# Side-chain swaps in a minibinder against a cyclic nucleotide-binding protein

The surface this binder covers is mostly helical, bordered by strands and loops. It belongs to a cyclic nucleotide-binding domain-containing protein from Nitrospirota.

Target sequence: MGIIDEIKIFYDLGENEKETVNRLLQVRDFKPGEVIYGEGESGESALDIIVKGKVKINRVTIEGEQLQMATLRAGEKFGIMSFLDGSRHNASVVAEEETRLLILKKSDFDNLIQTNPVIGVKILRNIAVGLAKLVKDLNAQHMDLMHMMFRKSK

Starting binder, 68 residues: MPIIVADEKEAREALEKKLKEALENVKKAKEEGNPSAKKAESLVKFVLEGVEDPKALEKLEKFLEKIR

Folding the sequences together gives this model.
């Protein structure tokens, strides 16, 4: 009930299932410019869901150059790799405006998979759907770029 | 090159490992008589196939849009 009903990765959970997940979610607020976490930080792995505000994600390449990877807004999420496998953060995340996160800890999710695997599978399926959309969007960007480059070279 | 492409590949691999873990837990729940375990097992196997094959994942996306 409430804010969890607006979150896509939980949209197909039943009411009792949503209540179970809601008990695991933590809320944190950040001020503009506040660092949510730094690259390489070993903190508790979690899935971070933006319910208000905007964050900027930056990563250092293998060559050591900083790249701005993305700006994410309400409804979007980050920290997926660390959430799935416990790896260290490979990017820094900074709030660009007043930002509120819902946080699902990996440890709680791992326990949820064991105690309530149906809920866990639904969440993982919805993560997989998000990955499919990302791949589709990246393929479309590559096709547009190739068409532009081909036209310019002729 | 967008850094997102590299993160996507790593996320797919991590998701595959997590789905295999979930499959083991669902199989245990099925052996214990959980009535929802049959559906969960079928779903996790279907999703796992989609993560391993990008074309299957596209089919999964289209299917899941119907039940959103």
């Amino acid at each position: 009930m409430g804010i969890i009903d607006e979150i896509k990765i939980f949209y197909d959970l039943g009411e009792n299932e949503k209540e179970t997940v809601n008990r695991l979610l933590q809320v944190r607020d950040f001020k503009p410019g506040e660092v949510i976490y730094g690259e390489g930080e070993s903190g508790e792995s979690a899935l971070d869901i933006i319910v208000k505000g905007k964050v900027k994600i930056n990563r250092v390449t293998i060559e050591g150059e900083q790249l701005q990877m993305a700006t994410l807004r309400a409804g979007e999420k980050f920290g997926i790799m660390s959430f799935l496998d416990g790896s260290r953060h490979n990017a820094s995340v900074v709030a660009e405006e007043e930002t509120r996160l819902l946080i699902l800890k990996k440890s709680d999710f791992d326990n949820l998979i064991q105690t309530n695997p149906v809920i866990g599978v639904k969440i993982l399926r919805n993560i997989a759907v998000g990955l499919a959309k990302l791949v589709k969007d990246l393929n479309a960007q590559h096709m547009d770029l190739m068409h532009m480059m081909f036209r310019k070279s002729k | 090159m967008p850094i997102i492409v590299a993160d996507e590949k790593e996320a797919r691999e991590a998701l595959e490992k997590k789905l295999k873990e979930a499959l083991e837990n669902v199989k245990k729940a099925k052996e214990e008589g959980n009535p929802s375990a049959k559906k969960a097992e079928s779903l996790v196997k279907f999703v796992l196939e989609g993560v391993e094959d990008p074309k299957a994942l596209e089919k999964l996306e289209k299917f899941l849009e119907k039940i959103r």

Structures and effects on binding are all computed, not measured. Each trial makes swaps in the working design, the best binder so far, and is compared with it.

## Trial 1: A22M, I67H, R68Y

What happens with methionine in helix 1 and two rings at the binder's tail?

Prediction: affinity decreases. Neither this variant nor the starting binder docks reliably, so contacts cannot explain why. The swaps are dropped.

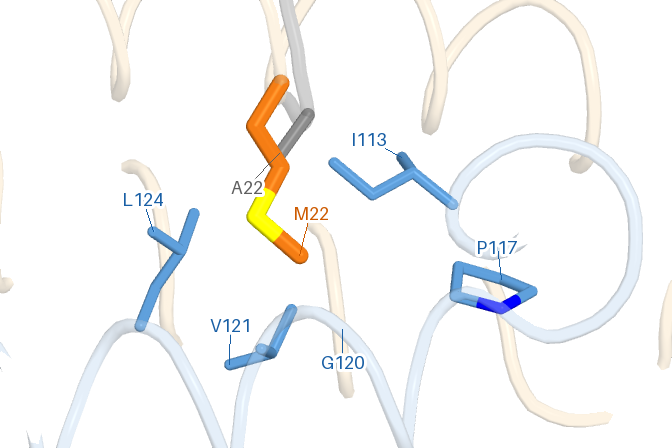
A22M near target I113, P117 and V121, with the old side chain gray, the new orange and target residues blue. Here and below, any dashes link polar atoms that lie close in one sampled model; only those that persist from model to model count as bonds in the text.

## Trial 2: E8K

Does reversing a charge early in helix 1 matter?

Prediction: the variant binds worse. Its placement is still uncertain, leaving the cause open. E8 stays.

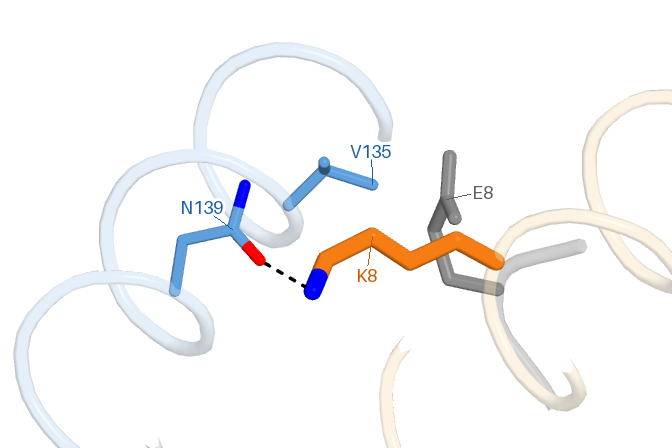
E8K near target V135 and N139, with the old binder laid onto the new pose.

## Trial 3: K18E, E32D

What about another reversal in helix 1, plus a shorter acid?

Prediction: affinity decreases. With no dependable model of the complex, neither swap can be blamed. Both are discarded.

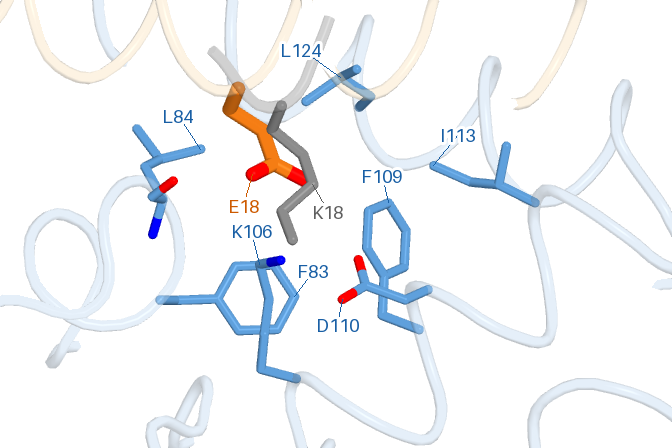
K18E near target K106, F109 and D110.

## Trial 4: A11L

How does a larger hydrophobic side chain fare in helix 1?

Prediction: affinity increases. The binder now has a credible pose, with L11 against target M81 and L131. Leucine probably fills a nonpolar space that alanine is too short to reach. A11L enters the working design.

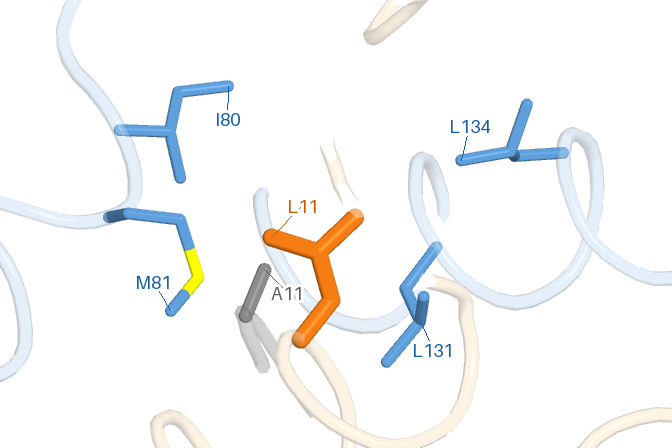
A11L among target I80, M81, L131 and L134.

## Trial 5: A37L, L43A, R68Y

Can helix 2 gain bulk here and lose it there, while the tail takes tyrosine?

Prediction: binding is far worse. Beforehand, A37 grazes target P117, L43 rests on target V121 and R68 meets target Y11. Afterwards the binder cannot be placed reliably, and the culprit is unclear. Nothing is kept.

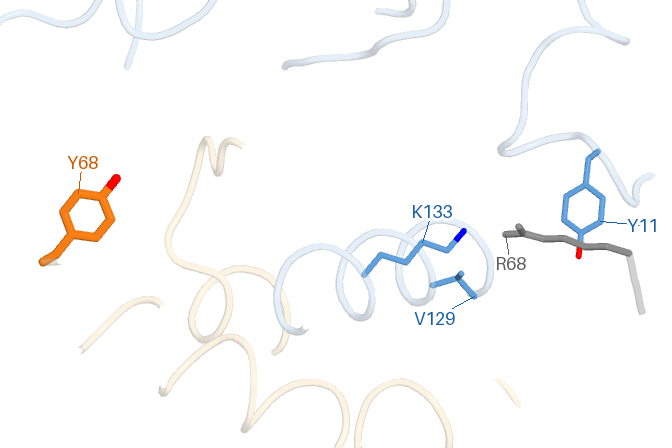
R68Y near target Y11, V129 and K133, with the variant laid onto the earlier pose.

## Trial 6: E10R, R68W

What if helix 1 gains an arginine and the tail trades one for tryptophan?

Prediction: the variant binds better. E10 only brushes target M81, whereas R10 lies along it, forms a salt bridge with target D85 and hydrogen-bonds to target S87. A positive charge plausibly suits that acidic neighbor. However, the pose shifts and position 68 moves from target Y11 to target K8 and K77, so the credit cannot be divided. Both swaps stay.

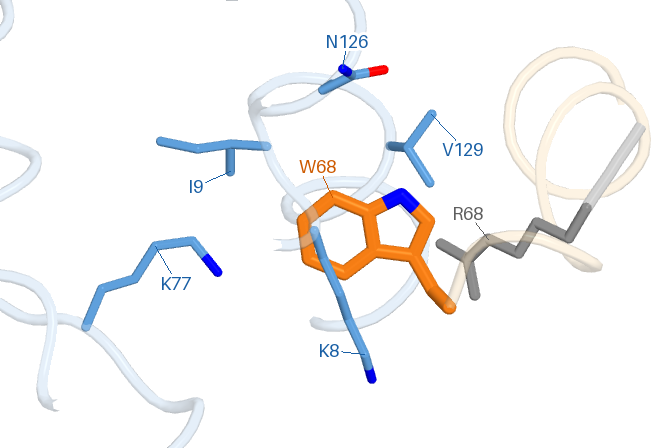
R68W near target K8 and K77, with the old binder laid onto the new pose.

## Trial 7: G50K, L60F, E61Q

What follows from lysine in helix 2, with a ring and an amide in helix 3?

Prediction: affinity is about the same. Position 50 has no lasting target contact either way, and F60 loses leucine's contact with target A128. Q61 trades a salt bridge to target K136 for packing against target A132 and K133. New contacts elsewhere may compensate. The working design stands.

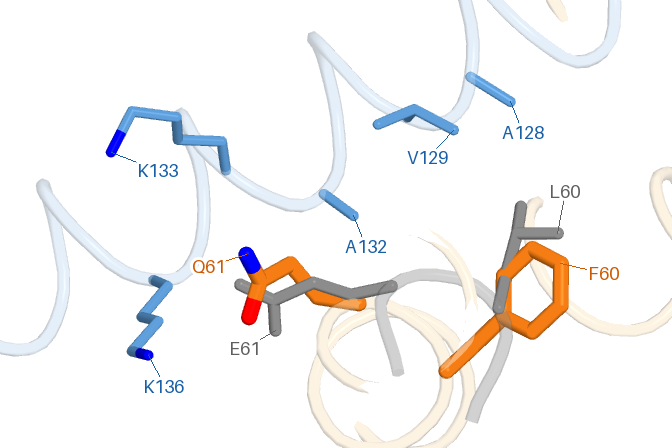
E61Q and L60F near target A128, A132, K133 and K136.

## Trial 8: E61Q

What does this swap do alone?

Prediction: binding is essentially unchanged. Glutamine loses the salt bridge but still touches target K136 and hydrogen-bonds to the backbone of target A132. The charge appears dispensable, or the new bond replaces it. E61 remains.

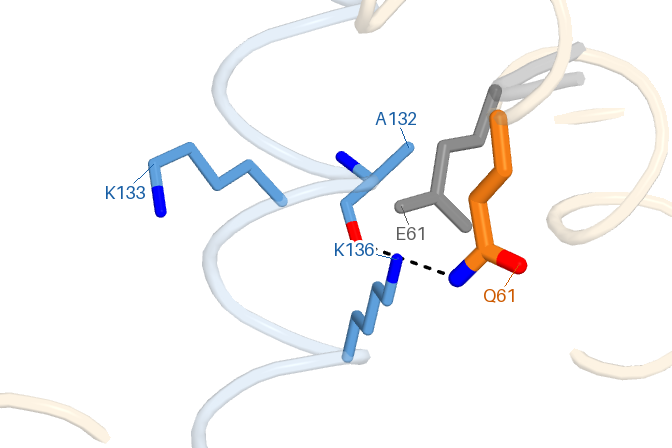
E61Q near target A132, K133 and K136.

## Trial 9: I3Y, A14M, W68N

How do larger residues at 3 and 14 combine with a smaller tail?

Prediction: affinity decreases sharply. In the working design, I3 lies against target L134 and L138, A14 against target L84, and W68 against target K8 and K77. The variant has no trustworthy pose. Crowding or lost packing could be responsible, and all three swaps are dropped.

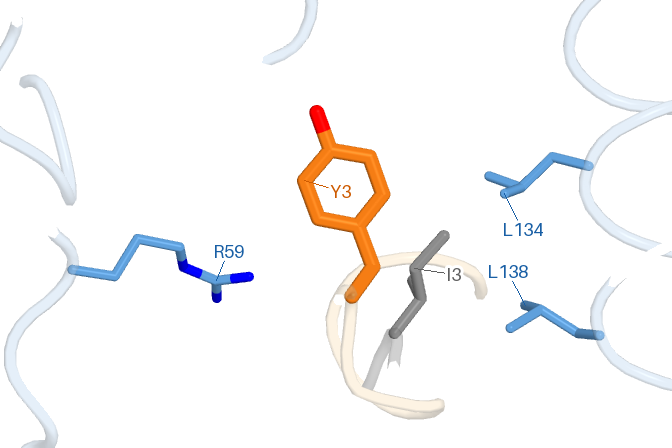
I3Y near target R59, L134 and L138.

## Trial 10: L43Y

Does an aromatic ring suit this position in helix 2?

Prediction: the variant binds far worse. Tyrosine keeps leucine's contacts with target V121 and K122, and adds packing and a hydrogen bond to target R125. Those contacts do not explain the loss, though the ring may be awkward to accommodate. Extra contacts need not mean higher predicted affinity. The swap is rejected.

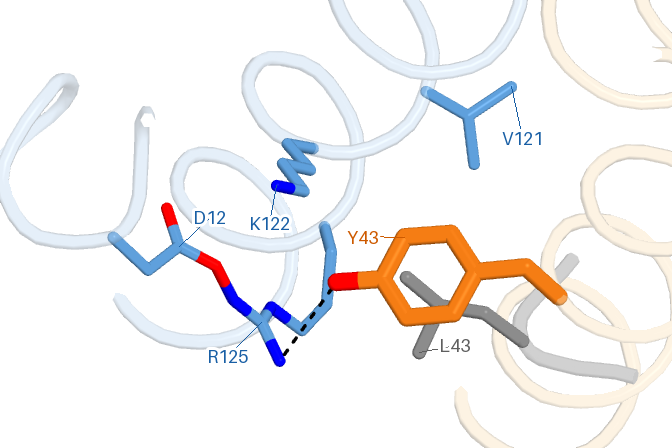
L43Y near target V121, K122 and R125.

## Trial 11: N25Q, L43D, L60F

What about an acid at 43, a longer amide at 25 and phenylalanine at 60?

Prediction: affinity increases. D43 gives up leucine's packing for a salt bridge with target R125. Q25 keeps asparagine's contact with target I113, extends to target P117 and hydrogen-bonds to target Q114. Position 60 moves from target A128 to A132. Charge pairing and longer reach are both plausible causes, but neither is isolated. All three swaps carry forward.

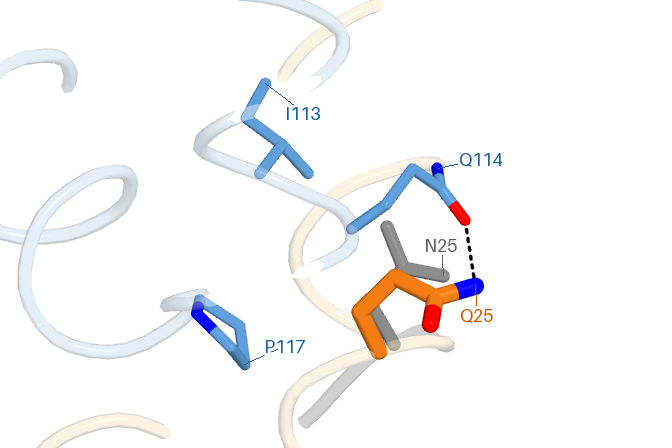
N25Q near target I113, Q114 and P117.

## Trial 12: M1S, I4T, L57F

What happens when the opening loop turns more polar and helix 3 gains another ring?

Prediction: the variant binds better. Position 1 goes from packing against target H142 to skimming target Q141, and position 4 loosens its contact with target L138. Meanwhile F57 covers target L131 and V135 besides A132, which leucine already touches. Broader hydrophobic packing may outweigh the looser loop. All three are kept.

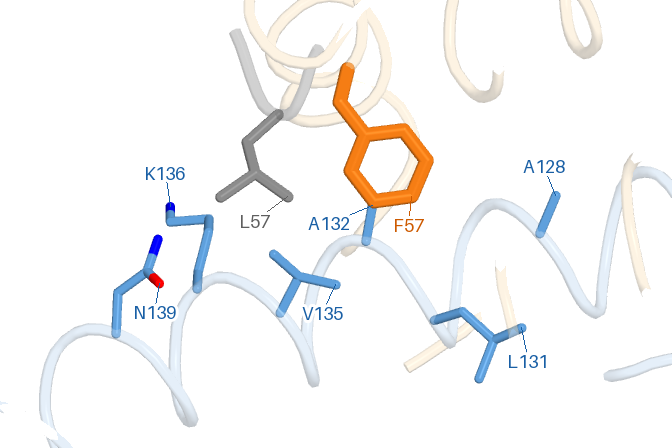
L57F near target L131, A132 and V135.

## Trial 13: P2Q, K39R

Do glutamine in the opening loop and arginine in helix 2 make a difference?

Prediction: affinity holds roughly level. Position 2 retains its backbone hydrogen bond to target R59, which needs no particular side chain, and adds contact with target A70. K39 sits near the like-charged target R125, while R39 has no persistent partner. Neither swap is adopted.

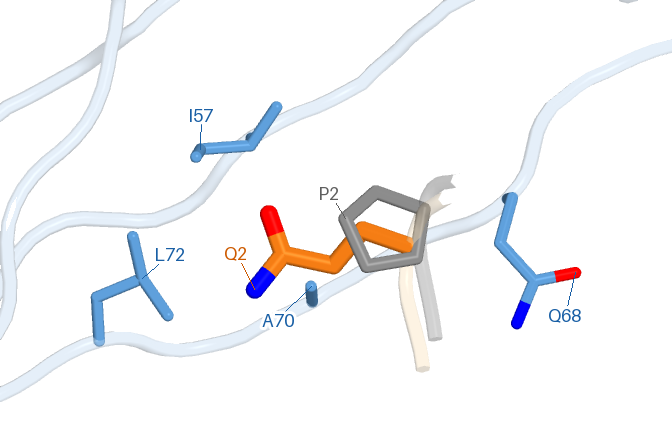
P2Q near target Q68 and A70.

## Trial 14: D7E, V47I, G50K

What comes of lengthening three residues across helices 1 and 2?

Prediction: affinity increases. E7 preserves aspartate's salt bridge with target R59 and leaves target M81 for I62, hydrogen-bonding to its backbone, although this brings it near the acidic target E63. I47 keeps valine's contact with target R125 and adds A128. K50 again finds no steady partner, so extra reach at 7 or 47 is the likelier explanation. All three join the working design.

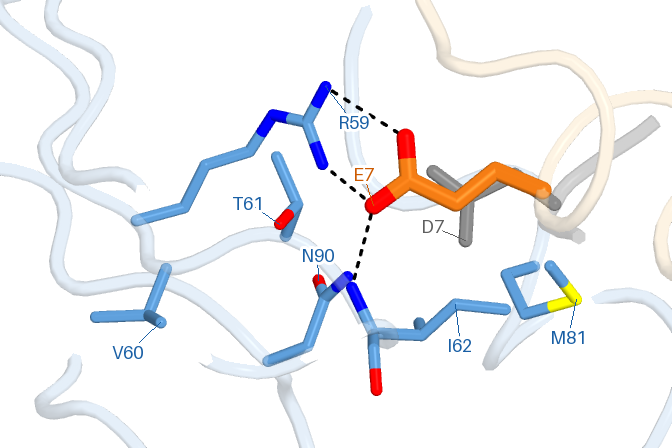
D7E near target R59, I62 and M81.

## Trial 15: V44A

What does trimming a valine in helix 2 do?

Prediction: binding is about the same. Alanine still touches target V121, suggesting that valine's branches add little. V44 is retained.

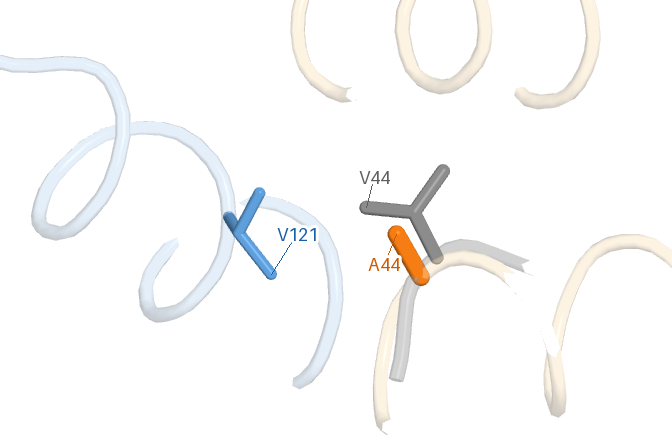
V44A beside target V121.

## Trial 16: A14M, D43Q, I47M

How do two methionines and a neutral residue at 43 fare?

Prediction: the variant binds worse. Q43 loses the salt bridge to target R125, and M47 loses contact with target A128. M14 reaches beyond target L84 to D85, while binder R10 loses its hydrogen bond to target S87. Any of these could contribute, so none of the swaps is singled out, and none is kept.

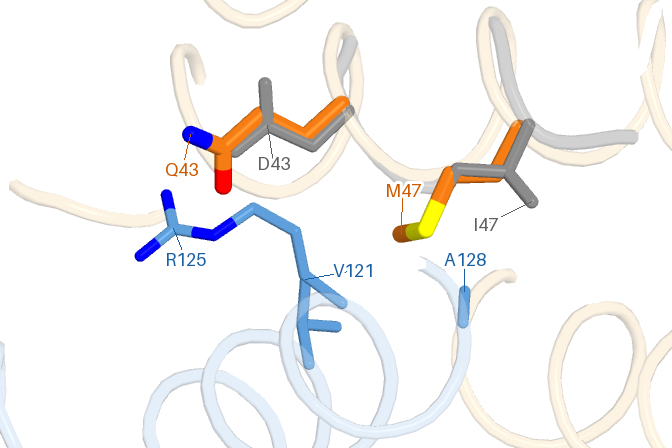
I47M and D43Q near target V121, R125 and A128.

## Trial 17: A29M, A56E, E61Q

What if E61Q accompanies two alanine replacements, in helices 1 and 3?

Prediction: affinity decreases. M29 presses against target P117 and V118, where alanine only grazes P117. Position 56 stays clear of the target, and position 61 keeps its neighbors, target A132 and K133. Binder L64 loses contact with target R125. Since E61Q alone was neutral in an earlier background, suspicion leans toward the other swaps. All are dropped.

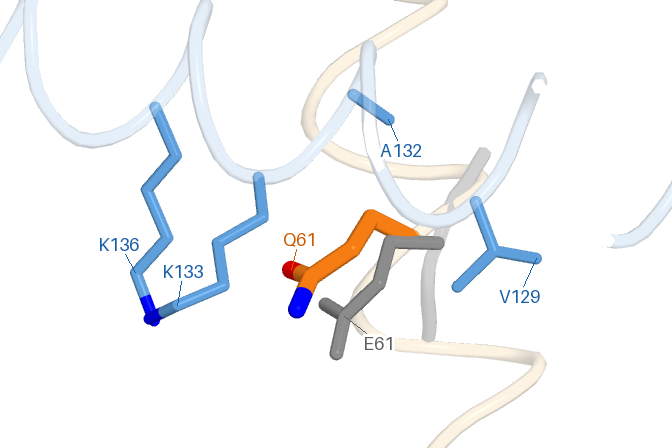
E61Q near target A132, K133 and K136.

## What this target wants from a binder

The best design comes from trial 14. It is predicted to bind far better than the start, with a confidently modelled interface.

Final binder: SPITVAEEKRLREALEKKLKEALEQVKKAKEEGNPSAKKAESDVKFILEKVEDPKAFEKFEKFLEKIW

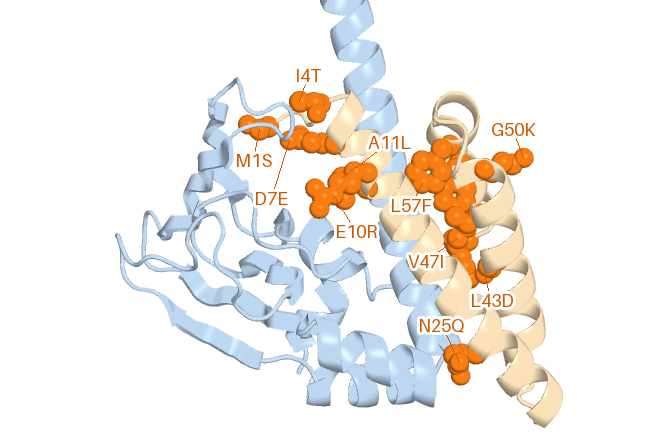
The final complex, with the target pale blue, the binder pale orange and side chains that differ from the start as orange spheres.

The predictions favor a hydrophobic center. Leucine at binder position 11, against target I80, M81 and L131, is the only gain traced to a single swap. With support only from grouped swaps, they also favor I47, F57 and F60 over the target helix bearing A128 and A132.

Around that center, they favor complementary polar side chains, again tested in groups: binder E7 for target R59, R10 for target D85 and S87, Q25 for target Q114, and D43 for target R125. The original binder K18 pairs with target D110 in the final model.

The clearest thing to avoid is tyrosine at 43. Alanine or glutamine there, methionine at 14 and lysine at 8 also appear only in variants predicted to bind worse. Positions 44 and 61 tolerate the modest swaps tried, without predicted gain.